# Fitting a nanobody to a mixed polar and nonpolar site on a bacterial acetyltransferase

This site on a bacterial acetyltransferase posed a problem of mixed chemistry. Small nonpolar side chains and glycines lay among asparagines, arginines and exposed backbone, so a binder had to cover the greasy patches without burying polar groups unpaired. All structures and binding outcomes here were computed predictions, and none was measured.

Target sequence: MPVNLDDFLVHINNGRPVHPGTELYQFMVETSNEAMRITAELNGSYHTPEQIRDLMSRLTGKVIDETFAMFPPFYTDFGKNIRFGKNVFVNSCCCFQDQGGIIIGDDALIGHHVVLATLNHDLSPARRSTVIPAPIRIGNKVWIGSNATVLQGVAIGDNAVIAAGAVVHKDVPANTVVAGVPAKMVRRIEAD

Starting nanobody: QVQLQESGGGLVQPGGSLRLSCAASGSYIGVLSMGWYRQAPGKQREQVATINAFGDTEYADSVKGRFTISRDNAKNTVYLQMNSLKPEDTAVYYCNAKPLGGRPGLPDSWGQGTQVTVSS

Modelled complex:
Amino acid sequence: MPVNLDDFLVHINNGRPVHPGTELYQFMVETSNEAMRITAELNGSYHTPEQIRDLMSRLTGKVIDETFAMFPPFYTDFGKNIRFGKNVFVNSCCCFQDQGGIIIGDDALIGHHVVLATLNHDLSPARRSTVIPAPIRIGNKVWIGSNATVLQGVAIGDNAVIAAGAVVHKDVPANTVVAGVPAKMVRRIEAD
Amino acid sequence: QVQLQESGGGLVQPGGSLRLSCAASGSYIGVLSMGWYRQAPGKQREQVATINAFGDTEYADSVKGRFTISRDNAKNTVYLQMNSLKPEDTAVYYCNAKPLGGRPGLPDSWGQGTQVTVSS
Repeated sequence: MPVNLDDFLVHINNGRPVHPGTELYQFMVETSNEAMRITAELNGSYHTPEQIRDLMSRLTGKVIDETFAMFPPFYTDFGKNIRFGKNVFVNSCCCFQDQGGIIIGDDALIGHHVVLATLNHDLSPARRSTVIPAPIRIGNKVWIGSNATVLQGVAIGDNAVIAAGAVVHKDVPANTVVAGVPAKMVRRIEAD
Repeated sequence: QVQLQESGGGLVQPGGSLRLSCAASGSYIGVLSMGWYRQAPGKQREQVATINAFGDTEYADSVKGRFTISRDNAKNTVYLQMNSLKPEDTAVYYCNAKPLGGRPGLPDSWGQGTQVTVSS
């Protein structure tokens, strides 16, 4: 039986590697090609906010909440493993490498040129083509500054702020501001 | 390097219920695959229930319909609700976290275990 989306998601959402030359790998590449067809449409002309939500629904295969807003262009490697909460805003030029899973909570503000990267490759040169997934979870009311990069397996707690240009490779506690490369805590936020 | 601490074990009569808790520290579990395993005396450790970061669960056949794994990411805690307990469920129960990315050669994280004893 050929691999379908559910088979792939069961595999990758349990953190299992994807090896070159497998049906899982072929499915991943084919889905990436379909994602690029949809984002070419999204990015190639003006769309109304409702049209953007419809295209994002096609891209993700999920119902996109009516409160979701995005300024294209938007890029993704896969599309089918992104979950958005309510009242999320994604600014222009973001790149989500989402095969490993991206979960974004309510009221998130995502700045320009934000990269979310859920894949890694085997450190061994002999196995470098192996894809190693781990998810990114972004909490509620998180603000990610422009040009920030969030790496695989990172959990960002509620109300956190990721300063512009930061590279986040470790969990970020709730109610903190992190900055820099690598990102480090620079202050706490008073929560209501 | 997540640290795991189980609680909620004890002695219970057959047909009774227990809820195990696994409090995690050192890492946020919201991106981790978590699980419960058990080991009875003289037997190999066996998988009881798992839950991934997306909420998908798997159960051993011997516990399906009786046990429920859940997670509360805000409390950084995983639970195992055990209903309709049988003497065969007597074991030390261990909380488990898989390494990020499922990489070969990296060890799982384990708690110290909590004893569950089901006796008439």

Residues are numbered sequentially along each chain, not by an antibody scheme. Initially, the binder's CDR1 loop placed Tyr28 and Val31 around target Ala155, CDR2 set Phe54 against target Ile103 and its neighbours, and CDR3 reached target Gly15, Ile132 and Ala134. Each trial made one substitution in the current lead, and only predicted improvements were carried forward.

## 1. Gly102→Leu

Once Gly102→Leu was made in CDR3, the binder was predicted to grip the target more tightly than the starting design did. Glycine had formed a backbone hydrogen bond with target Gly15. Leucine instead packed against target Asn120 and Leu123, while its backbone bonded to target Gln152. The new packing probably outweighed the contacts lost by binder Leu100 and Arg103. This variant became the current lead.

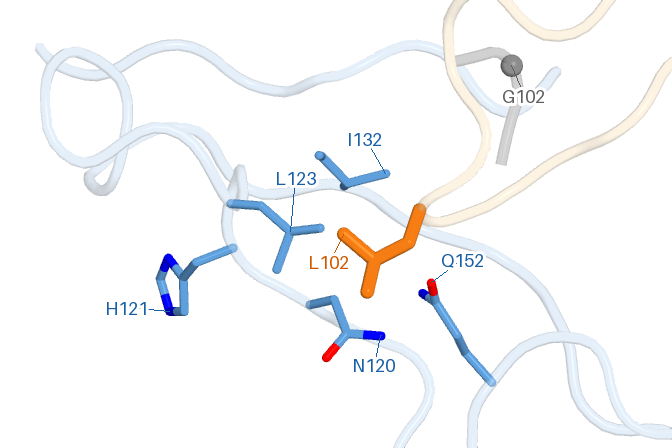
Gly102→Leu, with the old binder laid onto the new pose, showing the old side chain in gray, the new one in orange, and target Asn120, Leu123 and Gln152 in blue. Only one of the repeated predictions is pictured each time, with dashes for its possible hydrogen bonds; a bond that most other predictions lack is treated as absent in the text.

## 2. Tyr28→Leu

The Tyr28→Leu variant's predicted affinity decreased. The CDR1 tyrosine had rested on target Ala155, Asp171 and Pro173 and hydrogen-bonded to Asp171 and Ala174. With leucine the pose shifted, and those contacts gave way to a backbone bond with target Arg137. Binder Ile29 picked up some packing, apparently too little to replace the ring.

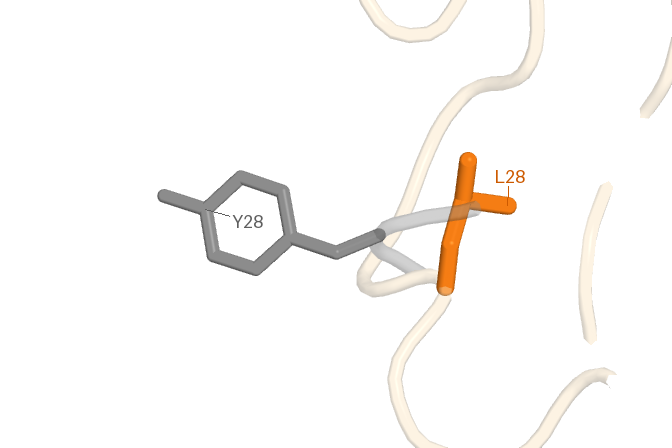
Tyr28→Leu, with the old binder laid onto the new pose and no target residue near enough to draw.

## 3. Ser27→Asp

Put simply, Ser27→Asp made the modelled binder stick far less tightly. This CDR1 serine had only grazed target Asp171, yet the variant could not be placed reliably on the target. Repulsion between the two carboxylates was a plausible cause.

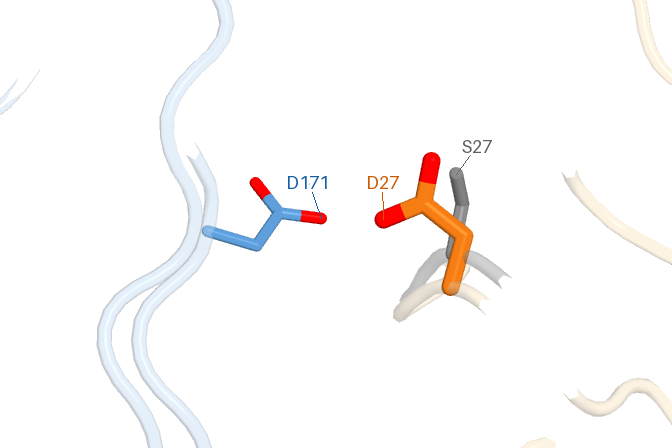
Ser27→Asp beside target Asp171.

## 4. Gly101→Lys

The expected effect of binder Gly101→Lys on affinity was severely detrimental. The CDR3 glycine had shared a backbone hydrogen bond with target Pro133, and with lysine no dependable binding mode emerged. So close an approach between backbones may have left no room for a side chain.

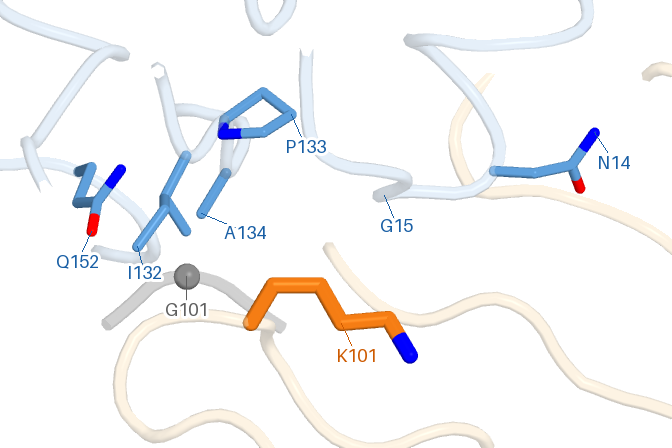
Binder Gly101→Lys near target Ile132, Pro133, Ala134 and Gln152.

## 5. Pro104→Met

Pro104→Met was tried, and predicted binding rose. The CDR3 proline had made no lasting contact, whereas methionine reached target Pro17 and Ile132, nonpolar partners suited to its long, flexible side chain. Binder Leu100 also gained packing against target Ala134 and Gly153, so removing the rigid proline may have helped the loop settle. The substitution joined Leu102 in the current lead.

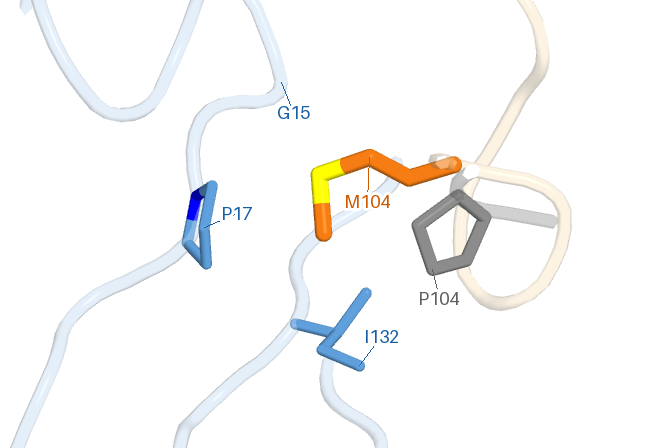
Pro104→Met with target Gly15, Pro17 and Ile132.

## 6. Phe54→Met

With Phe54→Met in CDR2, the binder was expected to grip about as tightly as the current lead. Phenylalanine had occupied a pocket formed by target Asn13, Arg83, Gly101, Ile103 and Pro135. Methionine kept all but Pro135, which binder Ala53 took over, and added a backbone bond to target Arg83, although binder Leu100 lost packing. A large nonpolar chain seemed able to stand in for the ring, but Phe54 was retained.

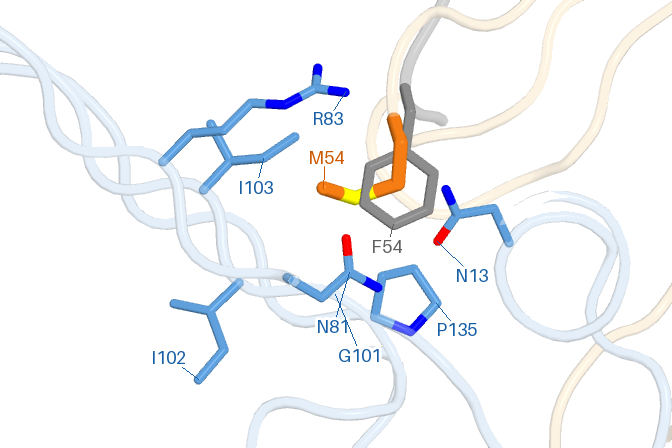
Phe54→Met among target Asn13, Arg83, Gly101, Ile103 and Pro135.

## 7. Phe54→Thr

The Phe54→Thr variant's computed affinity decreased sharply. Where phenylalanine had spanned the pocket from target Asn13 to Pro135, threonine left the binder's position uncertain. Its short, partly polar side chain probably could not fill that space.

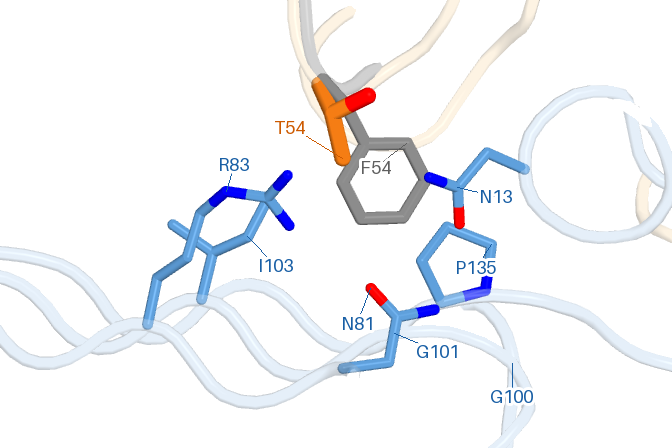
Phe54→Thr laid onto the earlier design's pose, with target Asn13, Arg83, Ile103 and Pro135.

## 8. Asp56→Ile

In short, Asp56→Ile was predicted to make the binder stick much less tightly. The CDR2 aspartate had merely brushed target Asn13, but the isoleucine variant gave no trustworthy complex. That faint contact did not explain so large a loss.

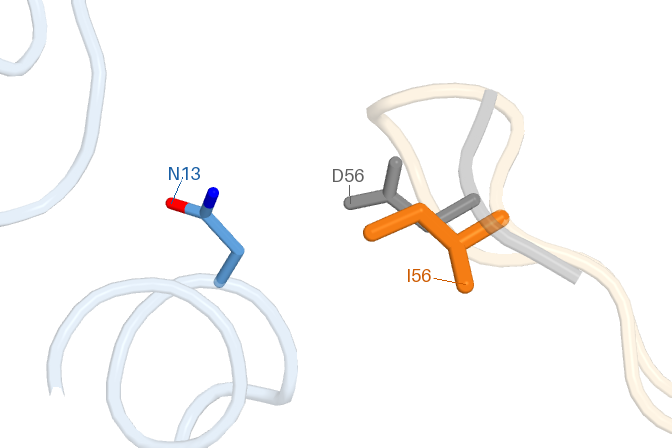
Asp56→Ile beside target Asn13.

## 9. Gly101→Pro

The modelled effect of binder Gly101→Pro on affinity was strongly detrimental. Glycine had lain lightly along target Ile132, Pro133, Ala134 and Gln152. Proline met target Gly15 instead, and binder Leu100, Leu102 and Met104 all lost some packing. As with lysine, the loop seemed to need glycine's small size or backbone freedom.

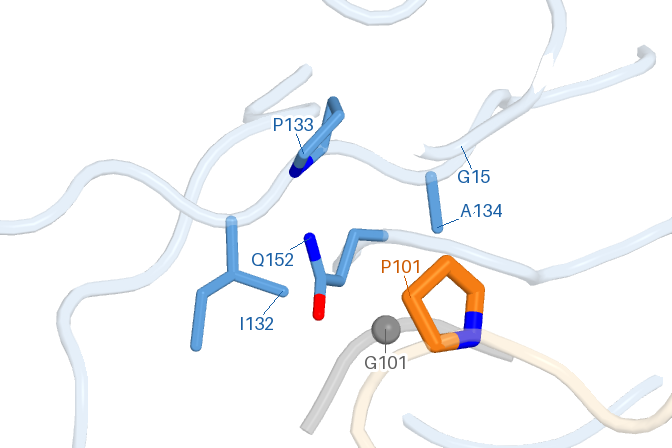
Binder Gly101→Pro with target Gly15, Ile132, Pro133, Ala134 and Gln152.

## 10. Leu100→Phe

When Leu100→Phe was tried in CDR3, modelled binding dropped. The ring touched target Ala134 and Gly153, just as leucine had. Elsewhere, binder Met104 lost contact with target Ile132, while binder Tyr28 regained its bond to target Ala174. The added bulk found no new partner and may have disturbed the loop.

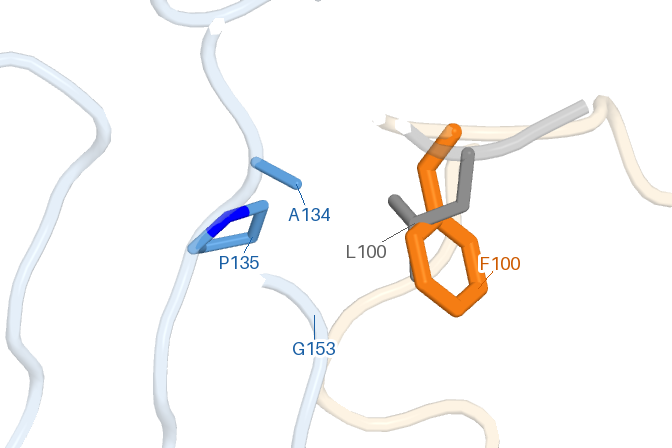
Leu100→Phe near target Ala134, Pro135 and Gly153.

## 11. Asn52→Leu

Once Asn52→Leu was made in CDR2, the predicted grip was far looser than the current lead's. Asparagine had hydrogen-bonded to target Asn14 and the backbone of target Asn13, whereas the leucine variant had no well-defined placement. Leucine is similar in size but lacks the amide, which suggested that those polar bonds mattered.

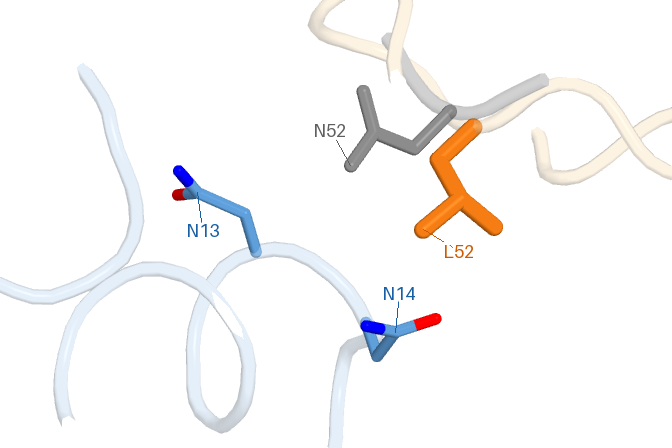
Asn52→Leu beside target Asn13 and Asn14.

## 12. Gly101→Val

The binder Gly101→Val variant's expected affinity decreased steeply. Glycine's light touch on target Ile132 through Ala134 and on Gln152 gave way to an unresolved binding mode. Charged, cyclic and branched replacements had now all fared poorly, pointing to a limit of space or backbone shape.

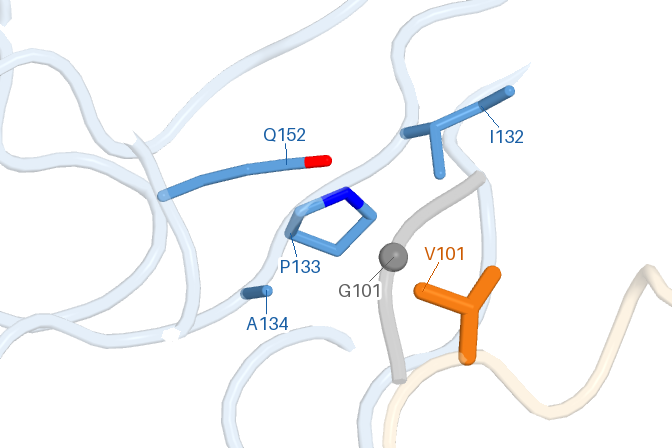
Binder Gly101→Val with target Ile132, Pro133, Ala134 and Gln152.

## 13. Leu102→Phe

Put simply, Leu102→Phe left the modelled binder sticking about as before. Phenylalanine kept the packing with target Leu123 and the backbone bond to target Gln152, but not the contact with target Asn120. Binder Leu100 lost packing, while binder Tyr28 and Gly101 gained hydrogen bonds. The position appeared to accept either hydrophobic residue, and Leu102 stayed.

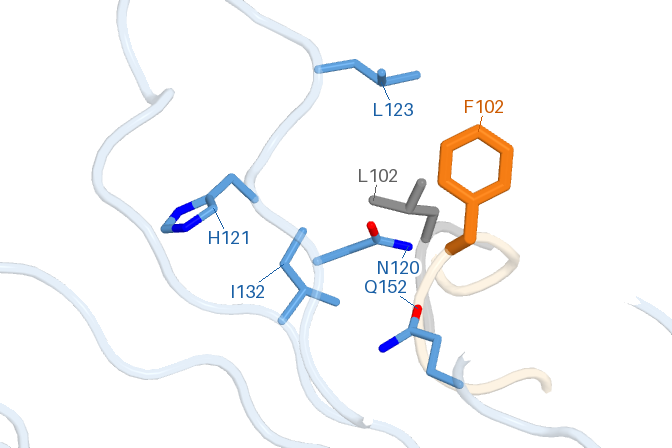
Leu102→Phe near target Asn120, Leu123 and Gln152.

## 14. Val31→Glu

The predicted effect of Val31→Glu on affinity was highly detrimental. This CDR1 valine had nestled among target Pro135, Ile136, Arg137, Gly153 and Ala155, and with glutamate no convincing arrangement was found. Burying a carboxylate there probably cost more than the nearby arginine could repay.

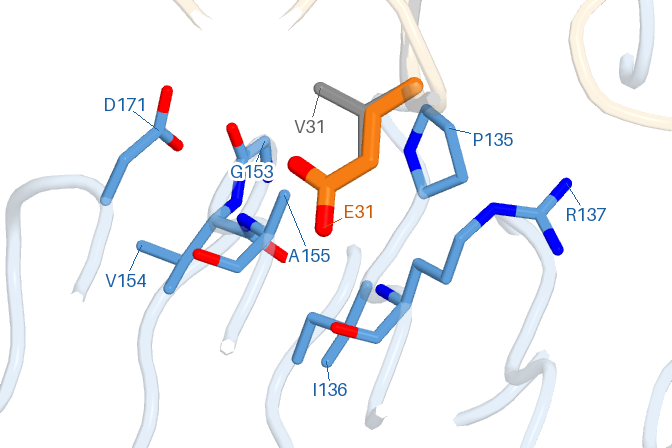
Val31→Glu laid onto the earlier design's pose, with target Pro135, Arg137, Gly153 and Ala155.

## 15. Phe54→Tyr

Phe54→Tyr was tried, and computed binding dropped a long way. Tyrosine stayed in the pocket and added hydrogen bonds to target Asn13 and the backbone of target Gly100 and Gly101. However, it lost target Pro135, and binder Leu100 lost its packing. The new bonds may not have paid for stripping water from the hydroxyl and making room for it.

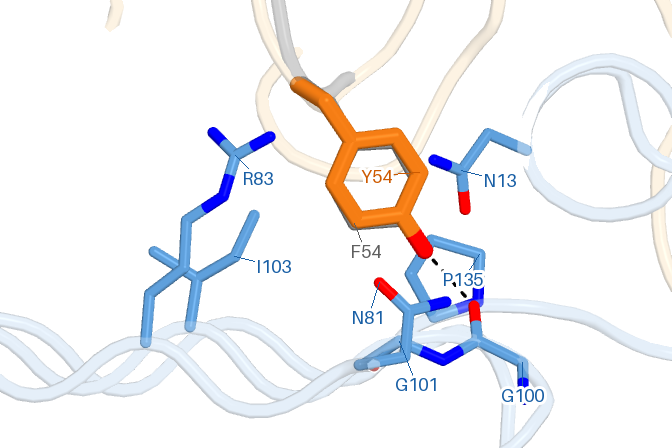
Phe54→Tyr among target Asn13, Arg83, Gly100, Gly101, Ile103 and Pro135.

## 16. Phe54→Lys

With Phe54→Lys in place, the binder was expected to grip far more loosely than the current lead. The ring had lain against target Arg83 and Ile103, but the lysine variant could not be positioned with confidence. A positive charge probably suited neither neighbour, consistent with only nonpolar methionine having matched phenylalanine.

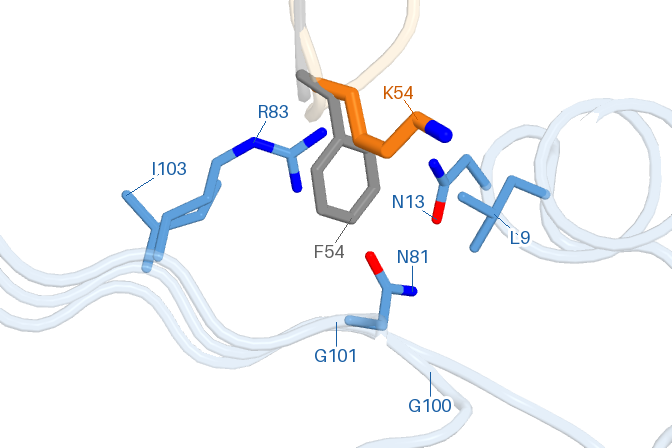
Phe54→Lys laid onto the earlier design's pose, with target Asn13, Arg83 and Ile103.

## 17. Leu100→Tyr

The Leu100→Tyr variant's predicted affinity increased. Leucine had touched target Ala134 and Gly153. Tyrosine lay across target Asn13, Asn14, Gly15, Ala134 and Pro135 and hydrogen-bonded to the Asn13 backbone. Since phenylalanine had fared worse here, the hydroxyl probably made the difference by anchoring the ring. The gain came despite binder Met104 losing its packing, and Tyr100 entered the current lead.

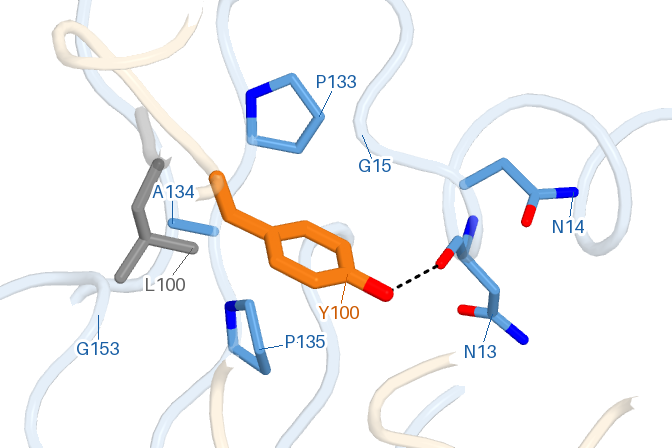
Leu100→Tyr with target Asn13, Asn14, Gly15, Ala134 and Pro135.

## 18. Val31→Ala

In short, Val31→Ala made the modelled binder stick less tightly. Alanine kept target Gly153 but no longer reached target Pro135, Arg137 or Ala155, and binder Tyr28 traded target Ala155 for Val172. Binder framework Arg71 also ceased to sit near the like-charged target Arg137, but any relief was apparently outweighed by the lost packing.

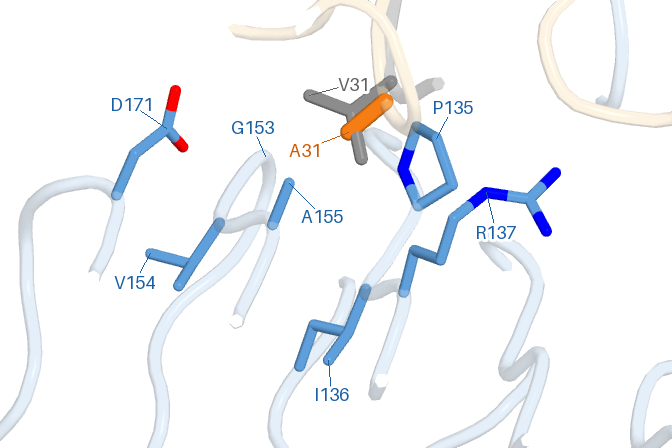
Val31→Ala near target Pro135, Arg137, Gly153 and Ala155.

## The resulting design

The best design came from trial 17 and combined Gly102→Leu, Pro104→Met and Leu100→Tyr, all in CDR3. It was predicted to bind far better than the starting nanobody, although confidence in its modelled interface was only moderate.

Final sequence: QVQLQESGGGLVQPGGSLRLSCAASGSYIGVLSMGWYRQAPGKQREQVATINAFGDTEYADSVKGRFTISRDNAKNTVYLQMNSLKPEDTAVYYCNAKPYGLRMGLPDSWGQGTQVTVSS

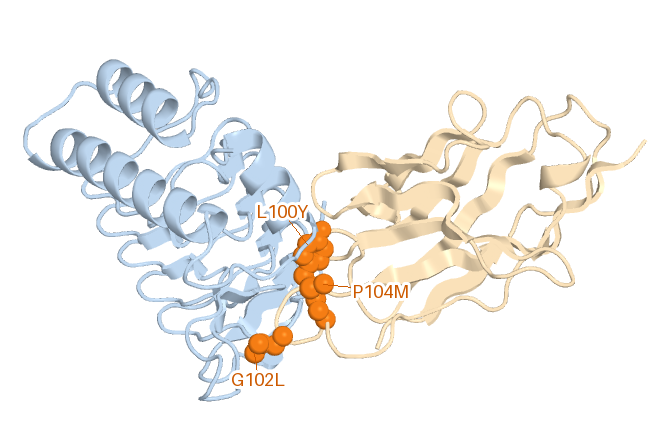
The whole final complex, with the target pale blue, the binder pale orange and the side chains that differ from the start as orange spheres.

## What this target wants from a binder

The predictions favored an interface carried by binder positions 28, 31, 52, 54, 100 and 102. Three called for nonpolar side chains: valine at 31 against target Pro135 and Ala155, phenylalanine or methionine at 54 beside target Ile103, and leucine or phenylalanine at 102 on target Leu123. Tyrosines at 28 and 100 combined broad packing with hydrogen bonds to target backbone, and asparagine at 52 paired with target Asn13 and Asn14. Glycine was strongly preferred at binder position 101. Methionine at 104 helped when introduced, though its contacts did not persist.

The predictions disfavored polar or charged groups at binder position 54, a smaller or acidic residue at 31, leucine at 28 or 52, a ring without the hydroxyl at 100, and every side chain tried at 101. They also argued against treating lightly contacting positions as free to change, since aspartate at 27 and isoleucine at 56 each brought a large predicted loss.